Engineer: The target is B174, a bacterial protein or one domain of it, and the binder is a nanobody, numbered sequentially along its chain.

Target: MPVGGKWVKVASADELSNCQVMGVEAMGIPVALYSVDGEVFATADMCSHGKARLSDGYLDELEIECPLHQGTFDIRTGAPVKAPCVVPVQSFPARIENSEVLVFIDE

Starting binder: EVQLVESGGGLVQAGGSLRLFCAASGFTIGSYSMAWLRQAPGKRREWVALIWNDGRTFYADSVKDRFTISRDNAKNTVSLQMNSLKPEDTAIYFCARFGYSTPVLWGQGTQVTVSS

Folding the sequences together gives this model.
């Protein structure tokens, strides 16, 4: 159970469902949102391996491909999957409430 | 100075257990996301376990249900409990600090050797 943070409304669920991947901002933090089979996920939008936005990348099932060097991360956890990624990207809890996408930011 | 220091590595027989510790100095560990990674000879460094600053934990498939990451804010440490060890777990294990805008901080590593 998260402690010391809050849920931030970042997008409409319909918009995310239509585009499947989008960049948003939560409390000044760039966040990538993903929609897969009715579930939502969130990570930091900046690739840990270089200056590129994951929201500009290619989503394949539960893996987001960085547009800079084609390494991939697991959208559920932020963990690297395919080389050359080694360093994880920050993962955030995400959910849908009242047709809005919320992301949990812990400060 | 800001640093991470790993300890608890060693030689263990397959099926055995070890607990690794990562002590932080120069910063408060509870404000950051932390990870254990490992590097076997001739292989890329790979992540093993993550604990995000929101408390959620994640594990690589190869260690899931065998390894447990935990954080002790009072002692300013992160630990990795490794059970049911296999020779494939032989590696140098590194502790790392992560964040959305913080540079990665690495420890020097601790050797774990699992004999068959």
């Amino acid at each position: 159970m998260p402690v010391g943070g809050k849920w931030v409304k970042v997008a409409s669920a319909d918009e995310l469902s239509n585009c499947q991947v989008m960049g948003v901002e939560a409390m000044g933090i760039p966040v990538a949102l993903y929609s897969v089979d009715g579930e939502v996920f969130a990570t930091a939008d900046m690739c840990s391996h270089g200056k590129a936005r994951l929201s500009d990348g290619y989503l394949d099932e539960l893996e987001i491909e960085c547009p800079l060097h084609q390494g991939t991360f697991d959208i559920r956890t932020g963990a690297p999957v395919k080389a050359p990624c080694v360093v994880p990207v920050q993962s955030f809890p995400a959910r849908i409430e009242n047709s809005e996408v919320l992301v949990f930011i812990d400060e | 100075e800001v640093q991470l220091v790993e300890s608890g590595g060693g030689l263990v027989q397959a099926g055995g257990s070890l607990r690794l510790f990562c002590a932080a100095s120069g910063f408060t560990i509870g404000s950051y996301s932390m990870a254990w990674l490992r590097q076997a000879p001739g292989k890329r460094r790979e992540w093993v376990a993550l604990i995000w600053n929101d408390g959620r934990t994640f594990y690589a498939d190869s260690v899931k249900d065998r390894f447990t990451i935990s954080r002790d804010n009072a002692k300013n440490t992160v630990s990795l409990q490794m059970n049911s060890l296999k020779p494939e777990d032989t590696a140098i294990y590194f502790c790392a600090r992560f964040g959305y805008s913080t540079p990665v901080l690495w420890g020097q590593g601790t050797q774990v050797t699992v004999s068959s």

Where is the site?

Analyst: Mostly on target loops: Met46 to Lys51, Arg76 to Pro80, and Val86 to Pro93, with strand residues Ile29, Ala44 and Asp106 nearby. All structures and outcomes here are computed, with no affinity measured.

Engineer: Binder Trp52, in CDR2, lies against target Pro88 through Ser91 and hydrogen-bonds to Thr77's backbone. Tyr100, in CDR3, touches target Ile29, Gln90 and Phe92 and bonds to Asp106's backbone. On predicted binding, keep or toss p.Trp52Asp/p.Tyr100Met?

Analyst: Toss; predicted binding worsens sharply, with no reliable pose. Losing both aromatics probably removes surface that these replacements cannot make up.

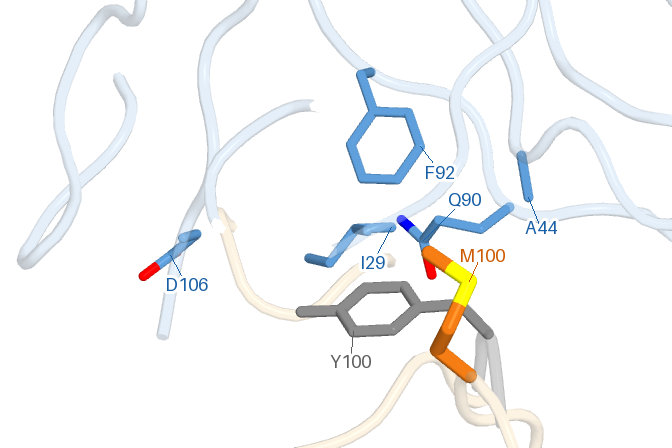
p.Tyr100Met overlaid on the earlier pose near target Ile29 and Phe92, with the old side chain gray, the new orange and the target blue. In every panel, a dashed line is a polar contact in that particular model; only those that persist from model to model count as bonds in the text.

Engineer: Binder Arg56, in CDR2, hydrogen-bonds to target Ser91 and touches Pro93; Phe98, in CDR3, rests on target Val87 and Pro88. Is p.Arg56Gln/p.Phe98Tyr predicted tighter, looser or the same?

Analyst: Much looser, and its placement is uncertain. The shorter glutamine may not reproduce arginine's bonds.

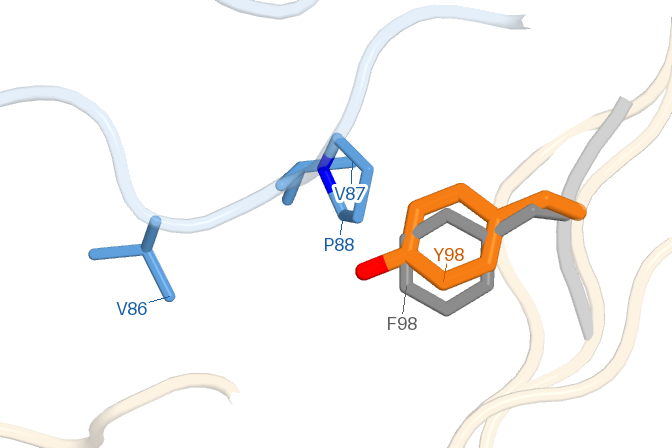
p.Phe98Tyr overlaid on the earlier pose near target Val87 and Pro88.

Engineer: Binder Asp54, in CDR2, touches target Pro93, and Val104, in CDR3, grazes target Val87. Does p.Asp54Gly/p.Val104Asn reduce predicted affinity?

Analyst: Yes, it seems to fall steeply, and no dependable complex emerges. Glycine may loosen the loop, while asparagine is a polar neighbor for valine.

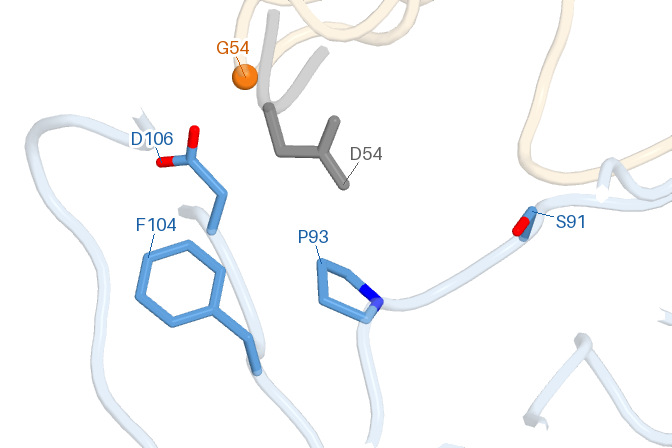
p.Asp54Gly overlaid on the earlier pose near target Pro93.

Engineer: Binder Ser33, in CDR1, hydrogen-bonds to target Gln90, and Phe58, in CDR2, touches target Thr77. Is p.Ser33Pro/p.Phe58Leu/p.Phe98Val an improvement?

Analyst: No, it's a large predicted step backward, with no settled pose. A hydroxyl and two aromatic rings disappear together, so the blame cannot be divided.

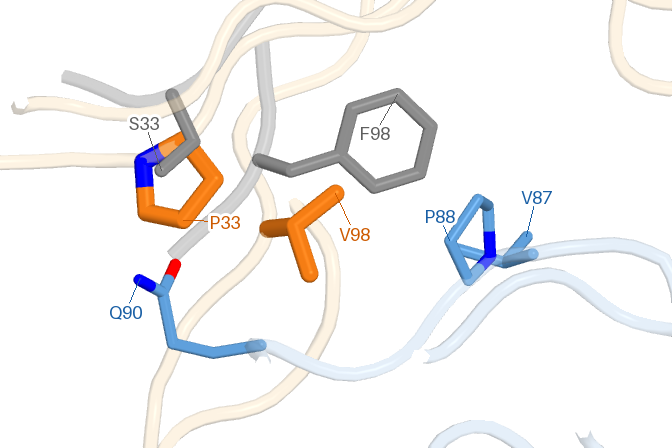
p.Phe98Val and p.Ser33Pro with target Val87, Pro88 and Gln90.

Engineer: Binder Gly99 brushes target Gln90, next to Tyr100. If built, would p.Gly99Arg/p.Tyr100Asp beat the working design, our best so far?

Analyst: Probably not; it is predicted to fall short, and its docking is unclear. Aspartate likely suits the nonpolar target pair Ile29 and Phe92 poorly.

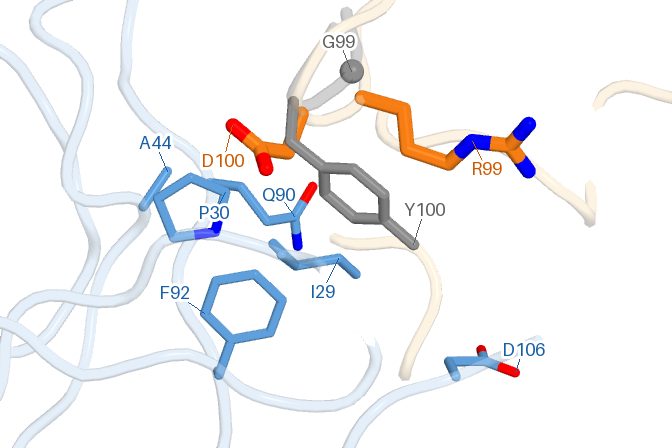
p.Tyr100Asp and p.Gly99Arg with target Ile29, Gln90 and Phe92.

Engineer: Back to binder Trp52, along target Pro88 to Ser91, and Tyr100, on target Ile29 and Phe92. Keep or toss p.Trp52Arg/p.Tyr100Met?

Analyst: Toss; modelled binding is far worse, without a trustworthy pose. Arginine fails to rescue the pairing with methionine, though either could be at fault.

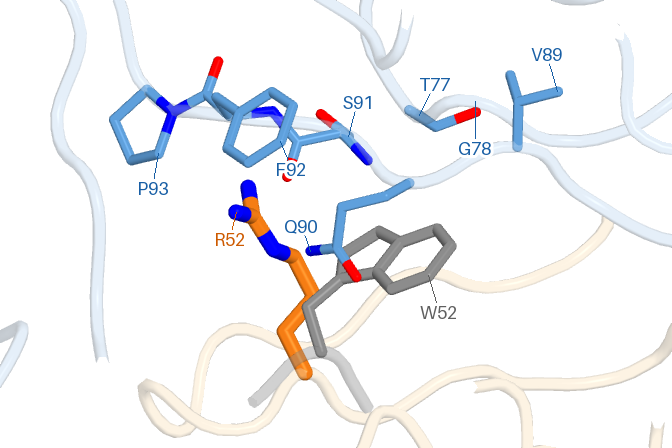
p.Trp52Arg overlaid on the earlier pose near target Thr77 and Ser91.

Engineer: p.Asp54Asn/p.Phe98Tyr alters the binder's contacts with target Pro93, Val87 and Pro88. Tighter, looser or the same?

Analyst: Looser, by prediction, with no clear placement. Both substitutions are conservative, and the contacts don't explain the loss.

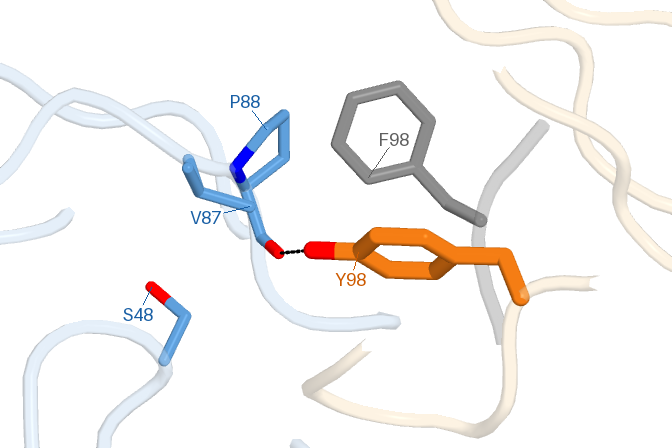
p.Phe98Tyr with target Ser48, Val87 and Pro88.

Engineer: Binder Asn53, in CDR2, hydrogen-bonds to target Gln90 as Ser33 does, and Tyr100 leans on it. Does p.Ser33Leu/p.Asn53Tyr/p.Tyr100Ile reduce affinity?

Analyst: Yes, predicted affinity drops heavily and the pose is unresolved. Swapping two small polar partners for bulky ones may crowd Gln90.

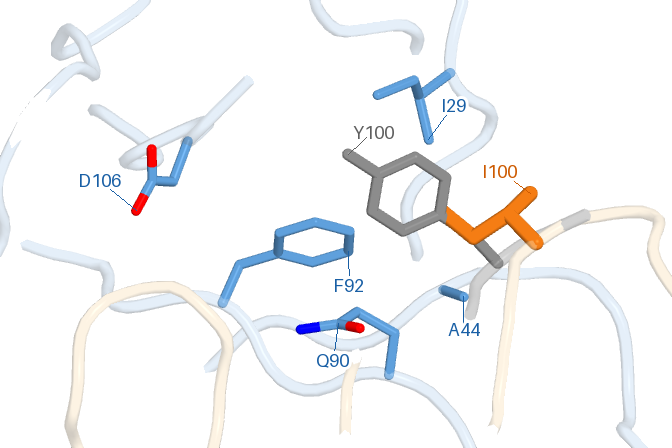
p.Tyr100Ile overlaid on the earlier pose near target Ile29 and Gln90.

Engineer: p.Trp52Ser/p.Tyr100Glu replaces the binder rings flanking target Gln90. Is that an improvement?

Analyst: No, it's computed to be a major setback, lacking a credible pose. Serine may be too short for the target backbone, and glutamate brings charge to a nonpolar patch.

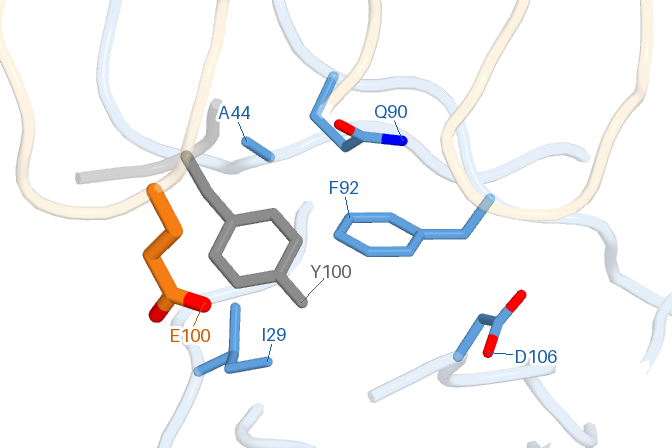
p.Tyr100Glu overlaid on the earlier pose near target Ile29 and Phe92.

Engineer: Binder Phe98 rests on target Val87 and Pro88, while Thr102 and Pro103, also in CDR3, make no lasting contact. Would p.Phe98Tyr/p.Thr102Gly/p.Pro103Asp beat the working design?

Analyst: Most likely, yes; predicted binding improves, and it becomes the working design. Tyr98 touches target Pro88 and hydrogen-bonds to its backbone. Binder framework residues Trp47 and Trp106 gain contact with target Pro88 and Val87, respectively. Gly102 and Asp103 make no steady contact but may let the loop resettle. Tyrosine also appears in two losing candidates, so its companions seem to matter.

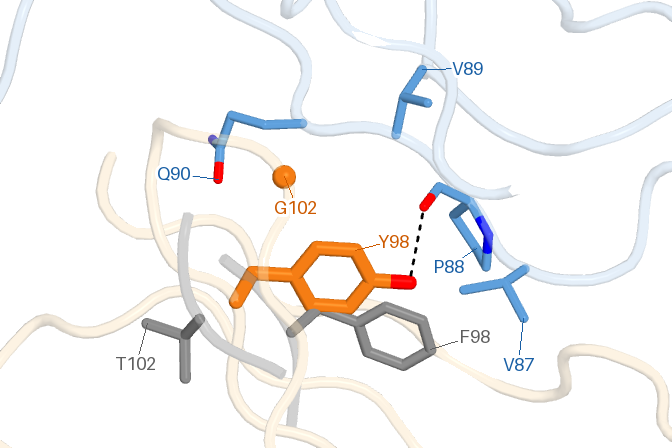
p.Phe98Tyr and p.Thr102Gly with target Val87 through Gln90.

Engineer: Binder Met34, in CDR1, has no regular target contact, Phe58 touches target Thr77, and Tyr98 holds target Pro88. Keep or toss p.Met34Val/p.Phe58Ala/p.Tyr98Pro?

Analyst: Toss; predicted binding deteriorates badly, with no firm pose. Two contacting rings go, and proline may distort CDR3.

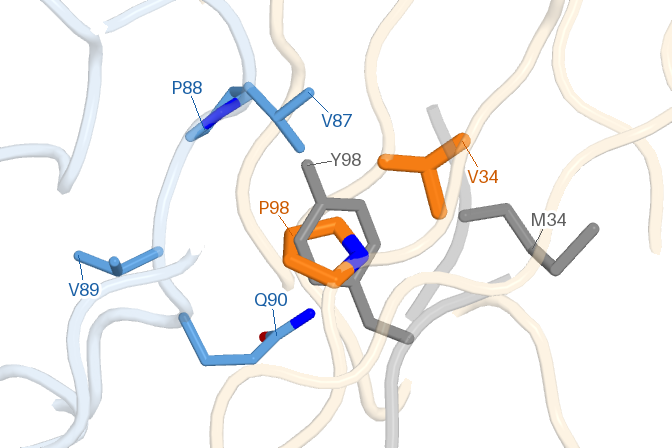
p.Tyr98Pro and p.Met34Val with target Val87 through Gln90.

Engineer: Binder Trp52 still spans target Pro88 to Ser91, and Tyr100 meets target Ile29, Gln90, Phe92 and Asp106. Your verdict on p.Trp52Gln/p.Tyr100Leu?

Analyst: Tighter, as predicted, so both carry forward. Gln52 hydrogen-bonds to target Ser91, including its backbone. Leu100 keeps the packing but loses the Asp106 bond. In the binder framework, Leu37 and Arg45 reach target Val86, and Arg44 bonds to target Pro84's backbone. Binder Trp47 and Asp54 lose their packing on target Pro88 and Pro93, and Tyr98 loses its bond. A neutral amide and a compact hydrophobe may let the nanobody reseat, though neither is tested alone.

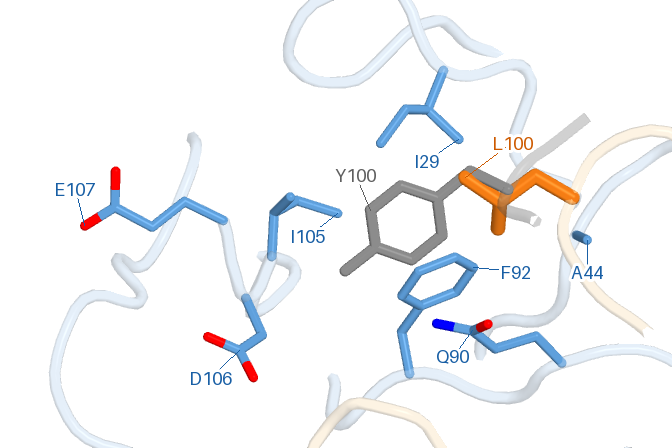
p.Tyr100Leu with target Ile29, Gln90, Phe92 and Asp106.

Engineer: Binder Gln52 and Arg56 both bond to target Ser91, and Tyr98 now lies along target Val87 to Gln90. Does p.Gln52Glu/p.Arg56Asn/p.Tyr98Asn reduce affinity?

Analyst: Yes, a large decrease is expected, and the pose is doubtful. Disturbing both Ser91 partners while removing a ring is probably too much.

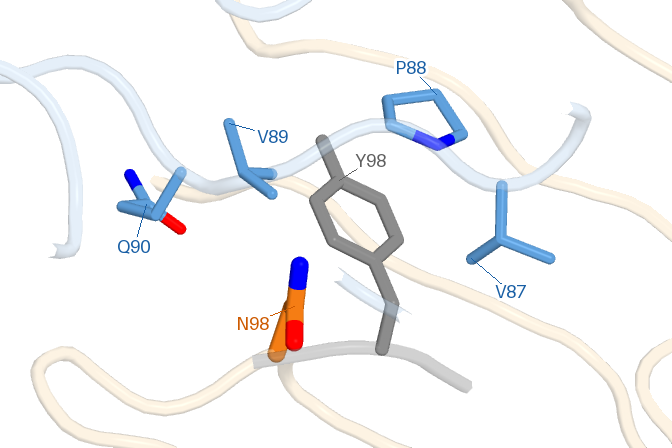
p.Tyr98Asn with target Val87 through Gln90.

Engineer: Binder Ser33 bonds to target Gln90, while Asp54 only skims target Pro93 and Asp106. Is p.Ser33Thr/p.Asp54Leu an improvement?

Analyst: No, it's predicted to be far weaker, with no convincing placement. Threonine's methyl might crowd Gln90, or aspartate might support CDR2's shape.

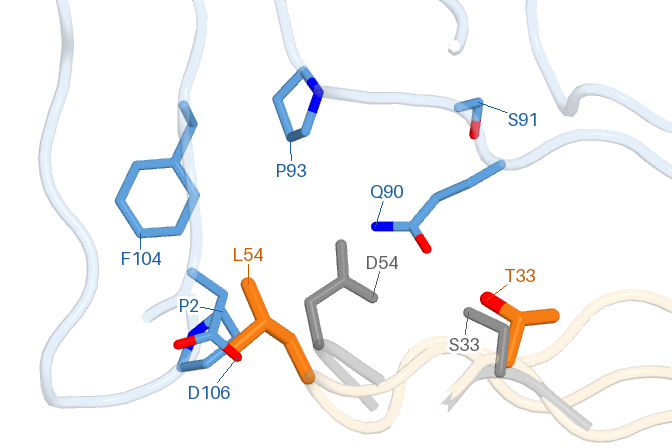
p.Asp54Leu and p.Ser33Thr overlaid on the earlier pose near target Gln90 and Pro93.

Engineer: Binder Gln52 bonds to target Ser91, and Tyr98 and Val104 both touch target Val87. Would p.Gln52Glu/p.Tyr98Phe/p.Val104Ile beat the working design?

Analyst: Probably not; it is predicted to fall far short, without a reliable complex. Glutamate cannot donate hydrogen bonds as glutamine's amide does, which may matter beside backbone carbonyls, but it isn't isolated.

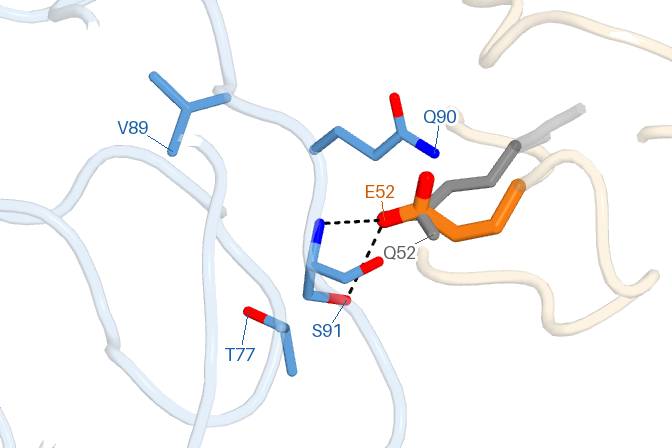
p.Gln52Glu with target Thr77, Val89, Gln90 and Ser91.

Engineer: In the binder's CDR3, Gly99 now has no persistent contact and Ser101 grazes target Met46. Keep or toss p.Gly99Ser/p.Ser101Thr?

Analyst: Keep; predicted binding improves greatly, making this the working design. Ser99 makes no steady contact, and Thr101 only brushes target Met46 and Lys51. Elsewhere, binder Ala35 gains target Pro88, Leu37 gains target Val87, and Ser33 trades its Gln90 bond for packing. Binder Arg44 and Trp47 lose their bonds to the target backbone. The new side chains' contacts don't explain the gain; they may stiffen CDR3 in a useful shape.

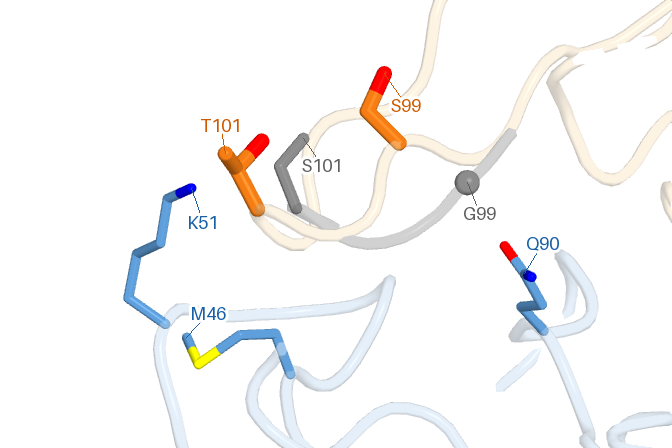
p.Ser101Thr and p.Gly99Ser with target Met46, Lys51 and Gln90.

Engineer: Binder Leu100 sits against target Ile29 and Gln90, and Gly102 skims target Met46 to Ser48. Is p.Leu100Ala/p.Gly102Ala tighter, looser or the same?

Analyst: Far looser in the prediction, with the pose uncertain. Alanine probably leaves a gap at 100 and may crowd or constrain the loop at 102.

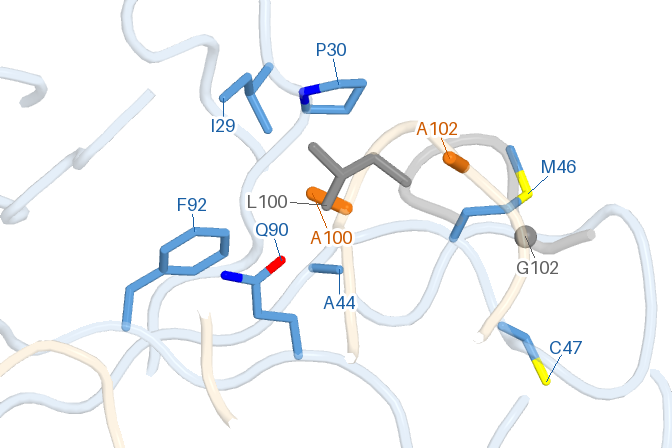
p.Leu100Ala and p.Gly102Ala with target Ile29, Met46, Cys47 and Gln90.

Engineer: Binder Leu50, in CDR2, nestles against target Ala79 and Pro88, while Gly102 lies near target Cys47. Does p.Leu50Glu/p.Gly102Arg reduce affinity?

Analyst: Yes, modelled affinity plunges, and no dependable pose remains. Burying glutamate against nonpolar residues is likely costly, and arginine may not fit where glycine does.

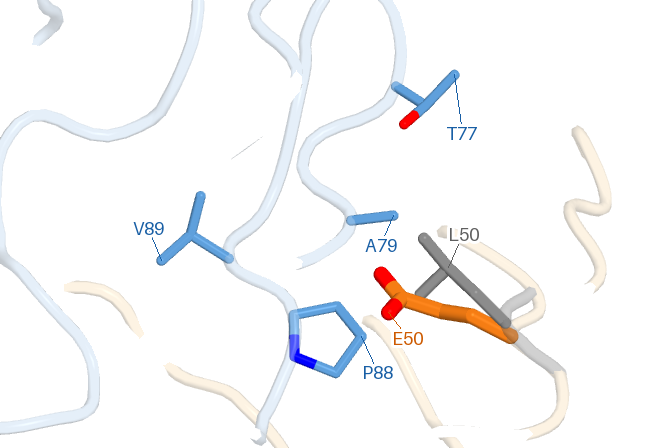
p.Leu50Glu overlaid on the earlier pose near target Ala79 and Pro88.

Engineer: Binder Asp54 lightly touches target Pro93 and Asp106, and Ala96, at CDR3's base, grazes target Val87. Is p.Asp54Phe/p.Ala96Asn an improvement?

Analyst: No, it's a big predicted step backward, with no assured placement. Both side chains grow and might disrupt their loops.

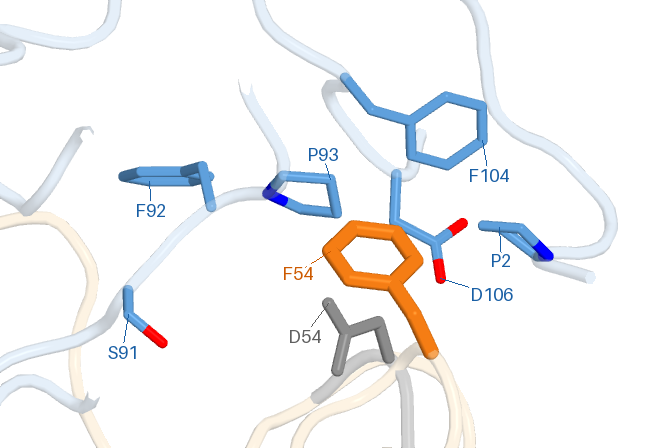
p.Asp54Phe with target Ser91, Pro93 and Asp106.

Engineer: Which design comes out best overall?

Analyst: The one carrying p.Trp52Gln/p.Phe98Tyr/p.Gly99Ser/p.Tyr100Leu/p.Ser101Thr/p.Thr102Gly/p.Pro103Asp, predicted to bind far better than the start, with a confidently modelled interface.

Its sequence: EVQLVESGGGLVQAGGSLRLFCAASGFTIGSYSMAWLRQAPGKRREWVALIQNDGRTFYADSVKDRFTISRDNAKNTVSLQMNSLKPEDTAIYFCARYSLTGDVLWGQGTQVTVSS

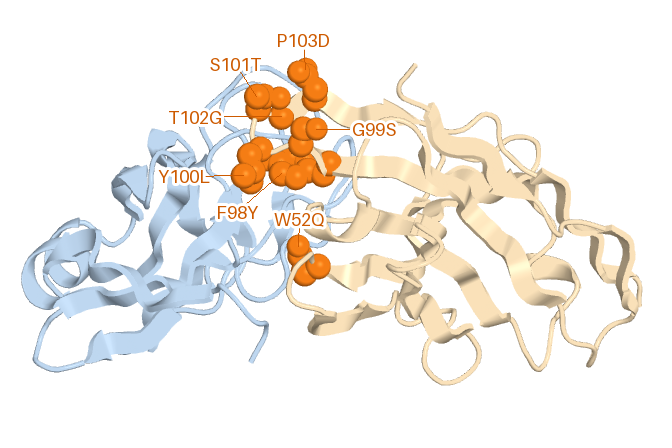
The whole final complex, target pale blue and binder pale orange, with side chains that differ from the start as orange spheres.

Engineer: So what does this target want from a binder?

Analyst: The predictions favor nonpolar cover over target Ala79, Pro80 and Val86 to Pro88, supplied by binder Ala35, Leu37, Trp47, Leu50, Val104 and Trp106, with Phe58 on target Thr77. Beside that, they favor hydrogen-bonding side chains: binder Gln52 to the backbone of target Thr77, Val89 and Ser91, Arg56 to Ser91, and Asn53 to Gln90, with a small Ser33 alongside.

In CDR3, they favor Tyr98, which ends up against target Ala44, Ser48, Val89 and Gln90 and bonded to Met46's backbone. Leu100 covers target Ile29, Asp103 forms a salt bridge with target Lys51, and Ser99, Thr101 and Gly102 may shape the loop.

They disfavor acidic residues at binder positions 50, 52 and 100, losing the rings at 58 and 98, enlarging Ser33 or Gly102, and replacing Asp54 or Arg56. Every candidate combines substitutions, so each single-position preference remains an inference.